The target is UbiE, a ubiquinone/menaquinone biosynthesis C-methylase from Marininema, and the binder is a 112-residue nanobody. All structures and binding effects described here are computed predictions, not measurements.

Target sequence: MQLFNDHKALRNYMERRGRDDNPNKVLEGPVMSQLIGAVEGLDILDLGCGDAGVGRKMIQQGCRSYTGLEGAPRMAEKAREGLAGTRGQLVETDITEWDYPEDQFDLVISSLVFHYIEEMPQLLKKVYRTLKPGGRLIFSVEHPIVTSCFKGYGTEISQRHEDWRVDDYFYTGERVKHWLGNDVRIFHHTVEEWFLMVQKANFTVDSLRESCPEKRHFSSEKEYRRRMRVPLFLFLKGKK

Starting nanobody: EVQLVESGGGLVQAGGSLRLSCVASGITLGFLGTAWYRQPPGNERDWVATIYNGETNYADSVKGRFTVSRDNAKNTLYLQMNSLEPEDTATYYCWDEADRIWGQGTLVTVSS

The predicted pose of the binder on its target:
């Protein structure tokens, strides 16, 4: 199986390159890859594509076209460099402001972007219209048990937390997350609300996943056990 | 047992240098990123410096004077503090994002 060989090779390279494993590579990436599946011949739209590393891989895997949207100027420049010499296209834009073409894509993906979007139902309607019949939307967000409450973590002075705090879960809407020196607005939704928003945009939801760690992606048993405590990411797959 | 232990604080004159360490046990430090914060006497805890995916970021007040680094083999985060000013007086804490855990803090006092 070519997929299993690729996963083993990737794990070996990660072990050689050091100890700074990115959870996007060991928790988010594997689940997204499983949900996406084969990309040969597909027209793909990537919302919030970052440096377009995923797009470059999809082009190498034989997608028909790849369009990445990225609103951050420095990251968009990295994406252009990463796509140089390929058929990949980078559009530097806010994903909520782009003039989405109708009926053009087989697959829309978005990794860890949608929880920043205030008017999520409106964006989902644009995504529905831009997909061909039978097309798919696949996305990941920070998990609702992570986004529900940030109170106390930035103000506690001395105590270690053995437990993960989940509070205000059903008070959906804006949160301010202090993430590594930045105050970032995010929009908390329950698991049910994510599911229902996708349905209300006329998708059939055919998969819901959580970032359950797989032991084969971890070199340390301690780290694997720490990731088994809470799900960090939620995934949905919708069909048109 | 999961803990973060800071060390290296102390009394130093303005213009001096200190190096802080944060040793983690029971977790792998910095899985979703790790950072230094400080709490000046009578004030809220302020962000100082971050390291994540090999990238570093600094608060404007310490940029050019402080350097954050880590040693993965020792599971340790460092903060090199140069050209210290009295305004740098604070208890310094390390933070791990993936497990949402603080260390106990180490006091730095900068005398004029």
């Amino acid at each position: 199986m070519q997929l299993f060989n690729d996963h083993k090779a990737l794990r070996n390279y990660m072990e050689r390159r050091g100890r700074d494993d990115n959870p996007n590579k060991v928790l988010e990436g594997p689940v997204m890859s499983q949900l996406i599946g084969a990309v040969e011949g597909l027209d793909i739209l990537d919302l919030g594509c970052g440096d377009a590393g995923v797009g470059r891989k999809m082009i190498q895997q034989g997608c028909r076209s790849y369009t990445g949207l990225e609103g951050a100027p420095r990251m968009a420049e990295k994406a252009r460099e990463g796509l140089a010499g390929t058929r990949g296209q980078l559009v530097e834009t806010d994903i909520t402001e782009w003039d989405y073409p109708e009926d053009q894509f087989d697959l829309v993906i978005s990794s860890l972007v949608f929880h920043y979007i205030e008017e999520m139902p409106q964006l989902l309607k644009k995504v529905y219209r831009t997909l061909k019949p039978g097309g798919r939307l696949i996305f990941s967000v920070e998990h609702p048990i992570v986004t529900s409450c940030f109170k106390g973590y930035g103000t506690e002075i001395s105590q270690r937390h053995e437990d993960w705090r989940v509070d205000d879960y059903f008070y959906t809407g804006e949160r301010v997350k202090h993430w590594l020196g930045n105050d970032v607005r995010i929009f908390h939704h329950t698991v049910e609300e994510w599911f229902l928003m996708v349905q209300k945009a006329n998708f059939t939801v055919d998969s819901l996943r959580e970032s359950c760690p797989e032991k084969r992606h971890f070199s340390s048993e301690k780290e694997y056990r720490r990731r088994m405590r809470v799900p960090l990411f939620l995934f949905l797959k919708g069909k048109k | 047992e999961v803990q973060l232990v800071e060390s290296g604080g102390g009394l130093v004159q303005a213009g001096g240098s200190l190096r802080l360490s944060c040793v983690a046990s029971g977790i792998t430090l910095g899985f979703l990123g790790t950072a230094w914060y400080r709490q000046p006497p009578g004030n809220e805890r302020d962000w100082v410096a971050t390291i994540y995916n090999g990238e570093t970021n600094y608060a404007d007040s310490v940029k050019g004077r402080f350097t954050v680094s880590r040693d993965n083999a020792k599971n340790t985060l460092y903060l090199q503090m140069n050209s210290l000013e009295p305004e740098d007086t604070a208890t310094y804490y390390c933070w791990d994002e993936a497990d949402r855990i603080w260390g106990q803090g180490t006091l730095v006092t900068v005398s004029s």

Residues are numbered sequentially along each chain, not by an antibody scheme. The starting nanobody uses both its loops and its framework. In CDR1, Phe31 nestles among the target's Pro23, Val26, Leu27, Glu223 and Arg227. In CDR2, Tyr52 lies against the target's Trp179 and Leu180. In CDR3, Asp99 forms salt bridges with the target's Arg226, Arg227 and Arg229, while framework side chains gather around its Tyr153 and Ile157.

Every swap is made in the binder, and each variant is compared with the baseline, the best design so far.

## Variant 1: positions 32 and 33

What do p.Leu32Gly and p.Gly33Asn do to affinity for the target?

Prediction: They lower it sharply. In CDR1, Leu32 rests on the target's Pro23, while Gly33 has no steady partner. The variant has no reliable binding pose, so its contacts are unknown. Losing a hydrophobic side chain or restricting a flexible glycine could each be responsible.

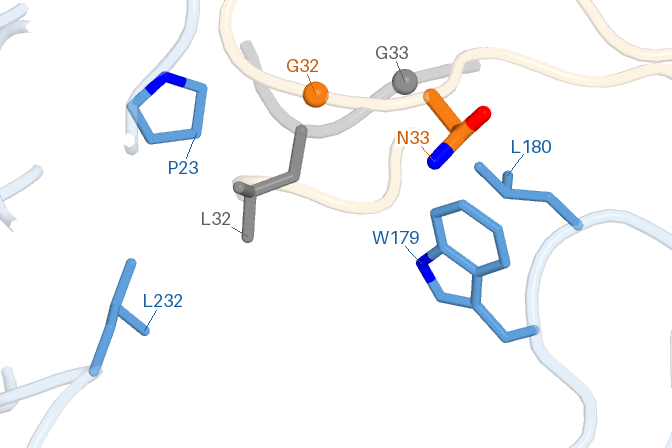
p.Leu32Gly and p.Gly33Asn are overlaid on the earlier pose near target Pro23 and Trp179, with old side chains gray, new ones orange and target residues blue. Here and below, any dashes link polar atoms that lie close in one sampled model; the text counts only contacts that most of the models share.

## Variant 2: positions 27 and 32

Does the variant with p.Ile27Phe and p.Leu32Gln outperform the baseline at binding?

Prediction: No, it underperforms badly. Ile27 of CDR1 leans on the target's Arg226, and Leu32 on its Pro23. No trustworthy pose emerges. A polar glutamine may suit the proline ring poorly, though the larger phenylalanine could also contribute.

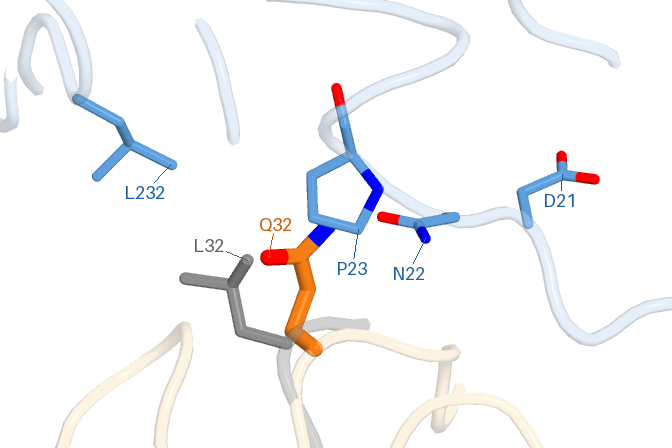
p.Leu32Gln is overlaid on the earlier pose beside target Asn22, Pro23 and Leu232.

## Variant 3: positions 31 and 53

Say we engineer in p.Phe31Met and p.Asn53Ser. Gain, loss or no real change in binding?

Prediction: Loss. Phe31 occupies the patch around the target's Pro23, Val26 and Leu27, whereas Asn53 of CDR2 only grazes its Asn22. Flexible methionine may fill that patch less well, but the new pose is uncertain and neither swap can be singled out.

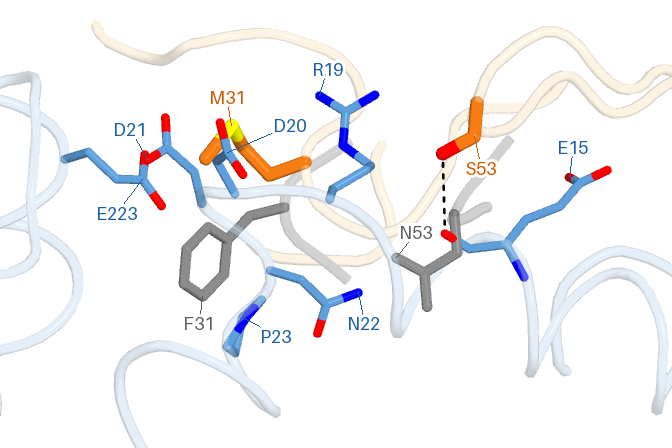
p.Phe31Met and p.Asn53Ser are shown with target Asn22, Pro23 and Glu223.

## Variant 4: positions 34 and 100

Do p.Thr34Val and p.Arg100Ile strengthen or weaken the complex?

Prediction: They weaken it greatly. Thr34 of CDR1 makes no consistent contact. Arg100 of CDR3 hydrogen-bonds to the backbone of the target's Val146 and lies against its Phe150, Tyr153 and Trp164. Short, branched isoleucine lacks that reach and polar tip, a possible reason why no dependable pose remains, although Val34 may share the blame.

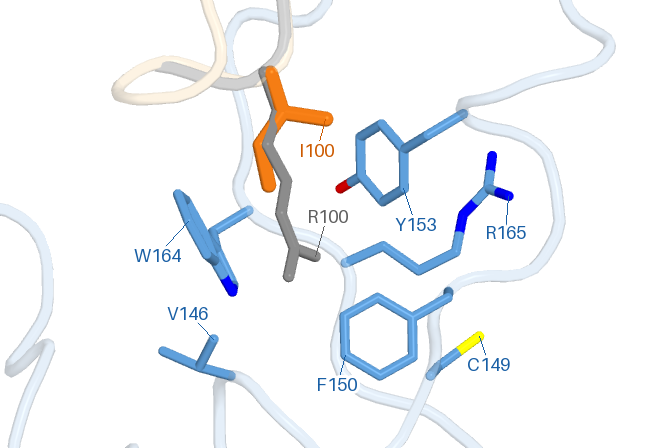
p.Arg100Ile is overlaid on the earlier pose among target Val146, Phe150, Tyr153 and Trp164.

## Variant 5: positions 97 and 98

What verdict would you give p.Glu97Met with p.Ala98Ile?

Prediction: Very unfavourable; binding goes down. In CDR3, Glu97 rests against the target's Trp179, and Ala98 brushes its Trp164 and Arg227. The variant's placement is unresolved. Isoleucine might crowd the loop, but a charge disappears at the same time.

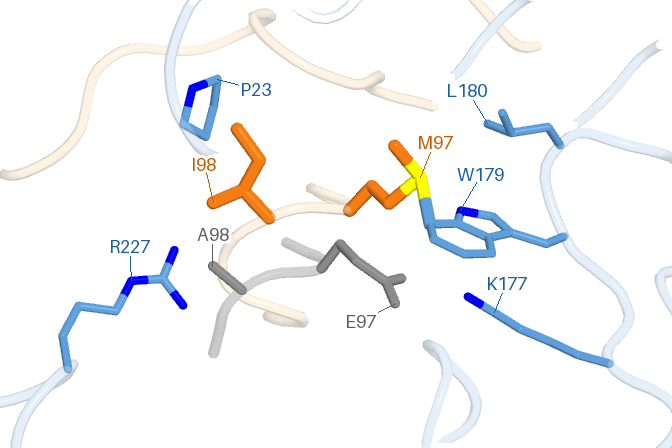
p.Glu97Met and p.Ala98Ile are shown with target Lys177, Trp179 and Arg227.

## Variant 6: positions 31 and 98

Would p.Phe31Trp and p.Ala98Trp make the binder better?

Prediction: Probably not; it looks far worse. Phe31 and Ala98 both lie near the target's Arg227, and the phenylalanine is already well surrounded. Two bulky indole rings may simply not fit, although there is no credible pose to confirm this.

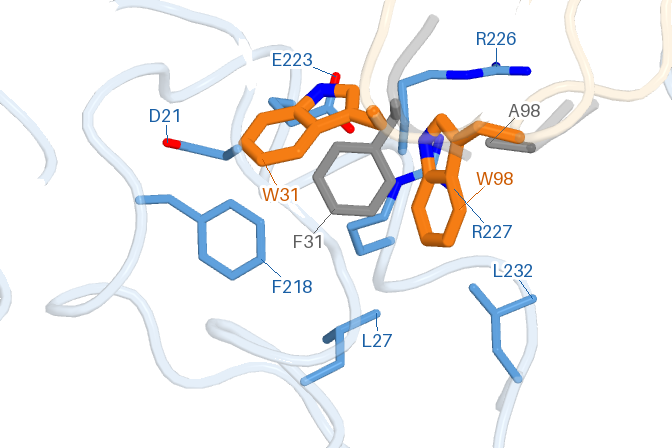
p.Phe31Trp and p.Ala98Trp are overlaid on the earlier pose near target Leu27, Arg226 and Arg227.

## Variant 7: positions 32 and 50

Tell me what p.Leu32Glu and p.Thr50Gly do to affinity.

Prediction: They lower it steeply. Leu32 meets the target's Pro23, and Thr50 of CDR2 meets its Leu180. The variant finds no convincing pose. Putting a charge at one nonpolar contact and removing the side chain from another could both be costly.

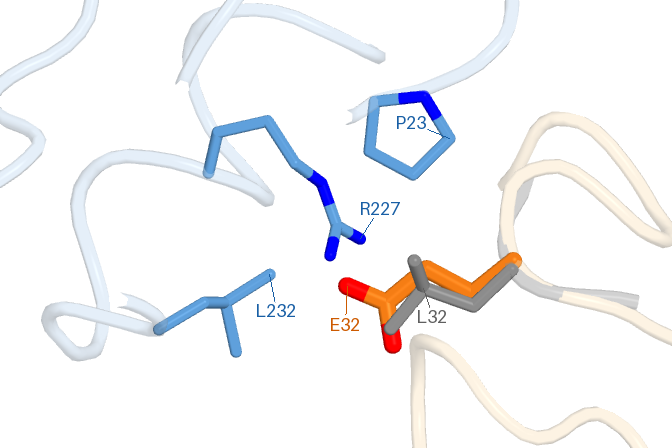
p.Leu32Glu is overlaid on the earlier pose with target Pro23, Arg227 and Leu232.

## Variant 8: position 53

Does p.Asn53Asp outperform the baseline?

Prediction: No, it underperforms. Asn53 only skims the target's Asn22, so its contacts explain little, and the new pose is doubtful. Aspartate keeps the shape but adds a negative charge, perhaps unwelcome near the target's Asp20.

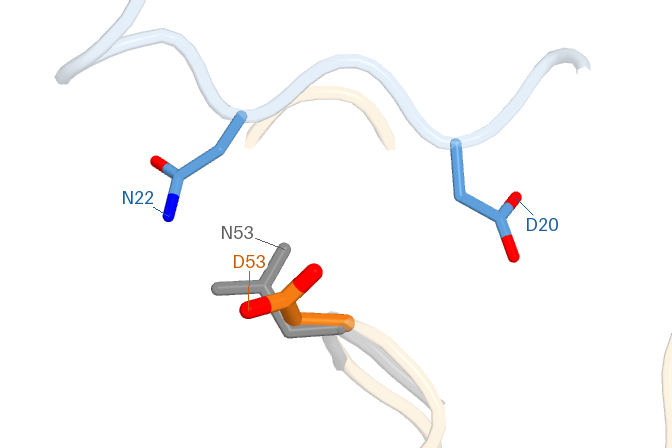
p.Asn53Asp is overlaid on the earlier pose beside target Asp20 and Asn22.

## Variant 9: positions 26 and 100

Say we introduce p.Gly26Leu and p.Arg100Gln. Gain, loss or no real change?

Prediction: A large gain, and both swaps enter the baseline. In CDR1, Gly26 grazes the target's Arg226, while Leu26 lightly touches its Ser220, Lys222 and Glu223. Gln100 gives up arginine's contacts with the target's Val146 and Phe150, keeps Tyr153 and Trp164, and adds His161.

The whole pose shifts. The binder's Val2, Phe31 and Leu32 gain the target's Lys222, Leu232 and Glu142 respectively, while Ile27 loosens from target Arg226 and Phe31 from target Glu223. This reseating may matter more than either side chain's own contacts, and the credit cannot be divided here.

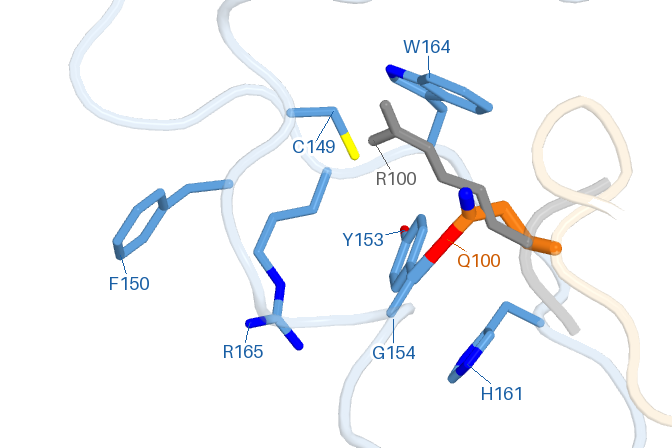
p.Arg100Gln is shown among target Phe150, Tyr153, His161 and Trp164.

## Variant 10: positions 30 and 32

Do p.Gly30Trp and p.Leu32Trp strengthen or weaken the complex?

Prediction: They weaken it severely. Gly30 of CDR1 just reaches the target's Pro23, and Leu32 now sits among its Glu142, Val146, Leu232 and Phe233. Tryptophans plausibly overfill these spaces, and no reliable pose results.

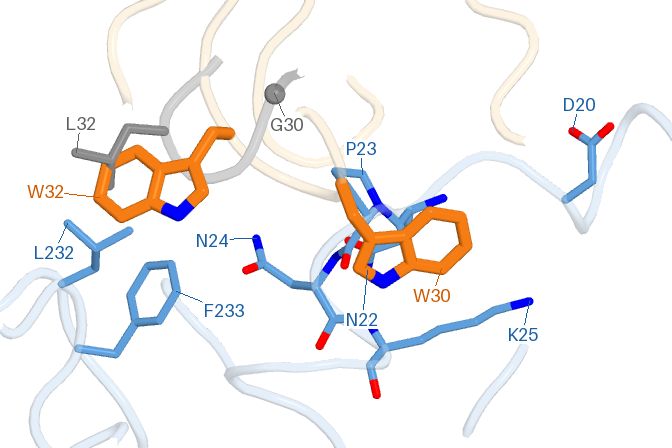
p.Gly30Trp and p.Leu32Trp are overlaid on the earlier pose near target Pro23, Leu232 and Phe233.

## Variant 11: positions 27 and 31

What is the verdict on p.Ile27Tyr with p.Phe31Ile?

Prediction: Favourable; binding goes up, and both are carried forward. Where Ile27 makes only glancing contact, Tyr27 lies against the target's Lys222, Glu223 and Arg226. An aromatic ring with a polar tip plausibly suits these long, charged side chains. Ile31 keeps the target's Leu27 and Arg227 and trades Pro23, Val26 and Leu232 for Phe233. The gain comes even though the binder's Val2, Leu32 and Ala35 lose the target's Lys222, Leu232 and Trp179 respectively.

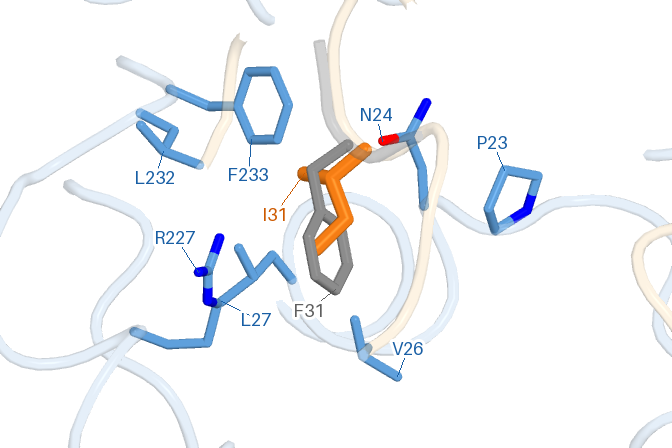
p.Phe31Ile is shown with target Leu27, Arg227, Leu232 and Phe233.

## Variant 12: position 27

Would p.Tyr27Gln make the binder better?

Prediction: Probably not; it looks much worse. Tyr27 spreads across the target's Lys222, Glu223 and Arg226, and with glutamine the pose becomes uncertain. This lone swap suggests that polarity cannot substitute for the broad ring.

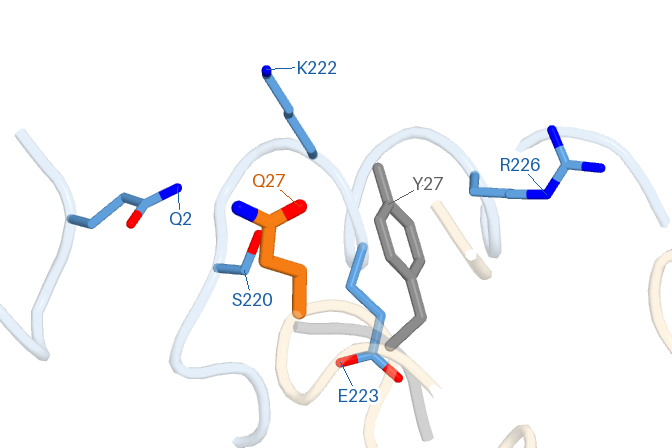
p.Tyr27Gln is overlaid on the earlier pose beside target Lys222, Glu223 and Arg226.

## Variant 13: positions 26 and 29

What do p.Leu26Pro and p.Leu29Ala do to affinity?

Prediction: They lower it a great deal. Leu26 only brushes the target's Ser220 and Glu223, and Leu29 its Pro23, so direct contacts hardly explain the result. With no dependable pose to inspect, a change in CDR1's shape is one possibility, since proline restricts the backbone and alanine removes bulk.

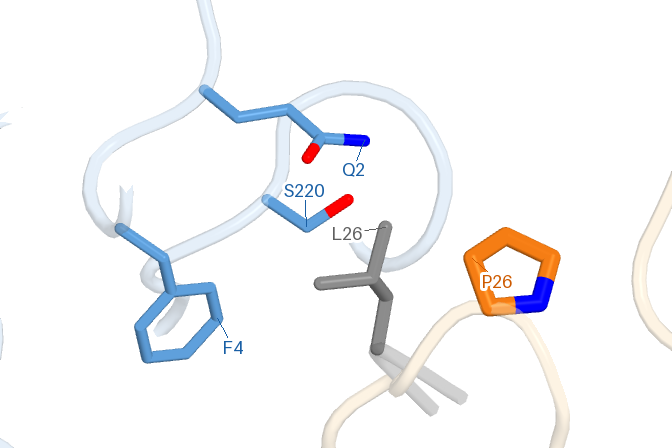
p.Leu26Pro is overlaid on the earlier pose near target Gln2, Phe4 and Ser220.

## Variant 14: position 31

Does the p.Ile31Phe variant outperform the baseline?

Prediction: No, it underperforms by a wide margin. Ile31 fits against the target's Leu27, Arg227 and Phe233, and restoring phenylalanine leaves no trustworthy pose. The ring is accommodated in earlier baselines, so the preference for compact isoleucine seems to depend on context, possibly on Tyr27.

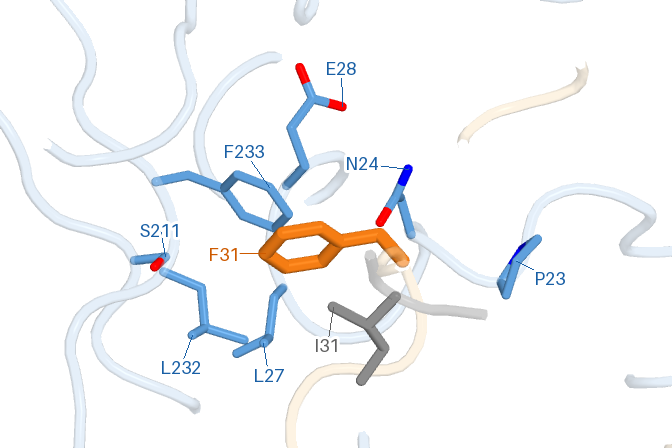
p.Ile31Phe is overlaid on the earlier pose among target Pro23, Leu27, Leu232 and Phe233.

## Variant 15: position 26

Say we engineer in p.Leu26Gly. Gain, loss or no real change?

Prediction: A large loss. Returning to glycine leaves the pose unresolved, so leucine matters in this baseline. Its faint contacts with the target's Ser220 and Glu223 do not explain why. It may steady CDR1 where glycine is too flexible.

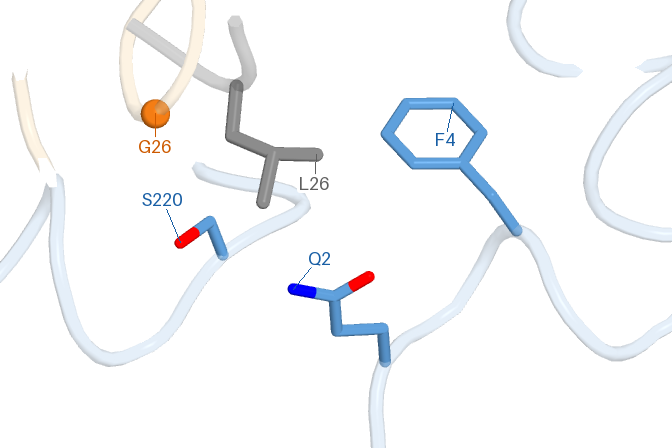
p.Leu26Gly is overlaid on the earlier pose near target Gln2, Phe4 and Ser220.

## Variant 16: position 97

Does p.Glu97Lys strengthen or weaken the complex?

Prediction: It does neither, and the baseline stays. Glu97 forms a salt bridge with the target's Lys177 and hydrogen-bonds to its Trp179, but sits near the like-charged Glu142. Lysine reverses the arrangement, pairing with Glu142 while approaching Lys177, and it rests on Trp179 without the hydrogen bond. Neighbouring contacts are both gained and lost, and the exchanges seem to cancel.

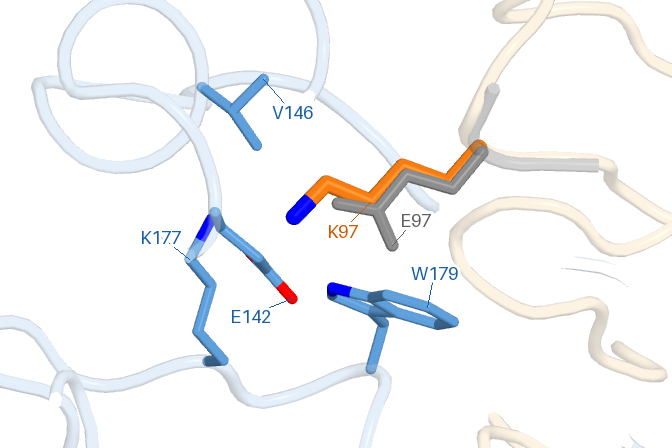
p.Glu97Lys is shown with target Glu142, Lys177 and Trp179.

## Variant 17: position 97

What verdict would you give p.Glu97Arg?

Prediction: Favourable; binding goes up, and the swap is kept. Like lysine, arginine bridges to the target's Glu142 and lies against its Trp179, but it shows no close approach to Lys177. Avoiding that repulsion, and perhaps offering a flat guanidinium group to the indole, may explain the difference. The binder's Leu32 and Trp95 also gain the target's Leu232 and Gly154 respectively, while Tyr37 loses target Trp179.

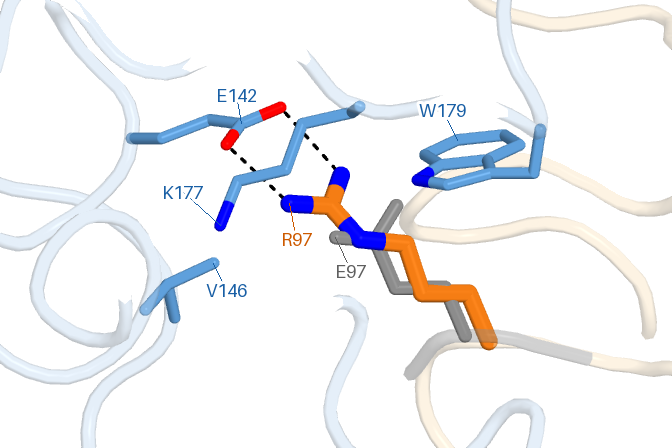
p.Glu97Arg is shown with target Glu142, Lys177 and Trp179.

## The resulting design

The best design overall carries p.Gly26Leu, p.Ile27Tyr, p.Phe31Ile, p.Glu97Arg and p.Arg100Gln. It is predicted to bind far better than the starting nanobody, with a confidently modelled interface.

Final nanobody: EVQLVESGGGLVQAGGSLRLSCVASLYTLGILGTAWYRQPPGNERDWVATIYNGETNYADSVKGRFTVSRDNAKNTLYLQMNSLEPEDTATYYCWDRADQIWGQGTLVTVSS

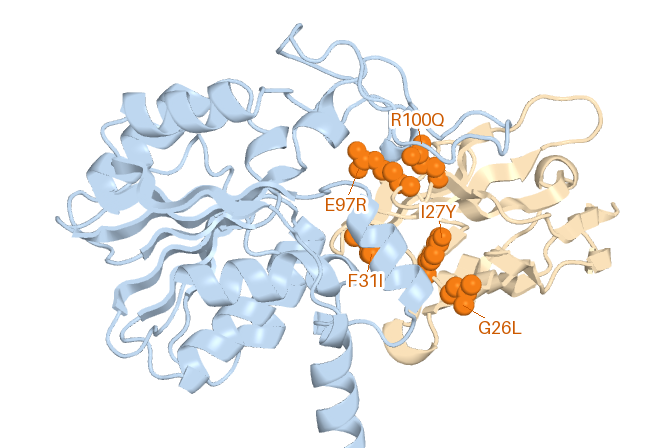
The whole final complex is shown with the target pale blue, the binder pale orange and the side chains that differ from the start as orange spheres.

## What the target wants

In CDR1, the predictions favour tyrosine at 27 against the target's Glu223 and Arg226, with aliphatic side chains at 31 and 32 for the hydrophobic surface of its Leu27, Val146, Leu232 and Phe233. They also favour leucine at 26, despite its slight contact.

In CDR3, they favour arginine at 97, where it pairs with the target's Glu142 and rests on its Trp179; positive charge alone is not enough. Asp99 retains salt bridges to the target's Arg226 and Arg227. Gln100 lies against the target's Tyr153 and Trp164, though its benefit is never isolated. The binder's Trp47, Tyr52 and Trp95 surround target Trp179 with aromatic surface, but go untested.

The predictions disfavour Gly26, Gln27 and Phe31 in the evolved CDR1, and Asp53 in the starting design. Replacing Leu32, enlarging Ala98 and adding tryptophan to CDR1 also look risky, though that evidence comes only from paired swaps.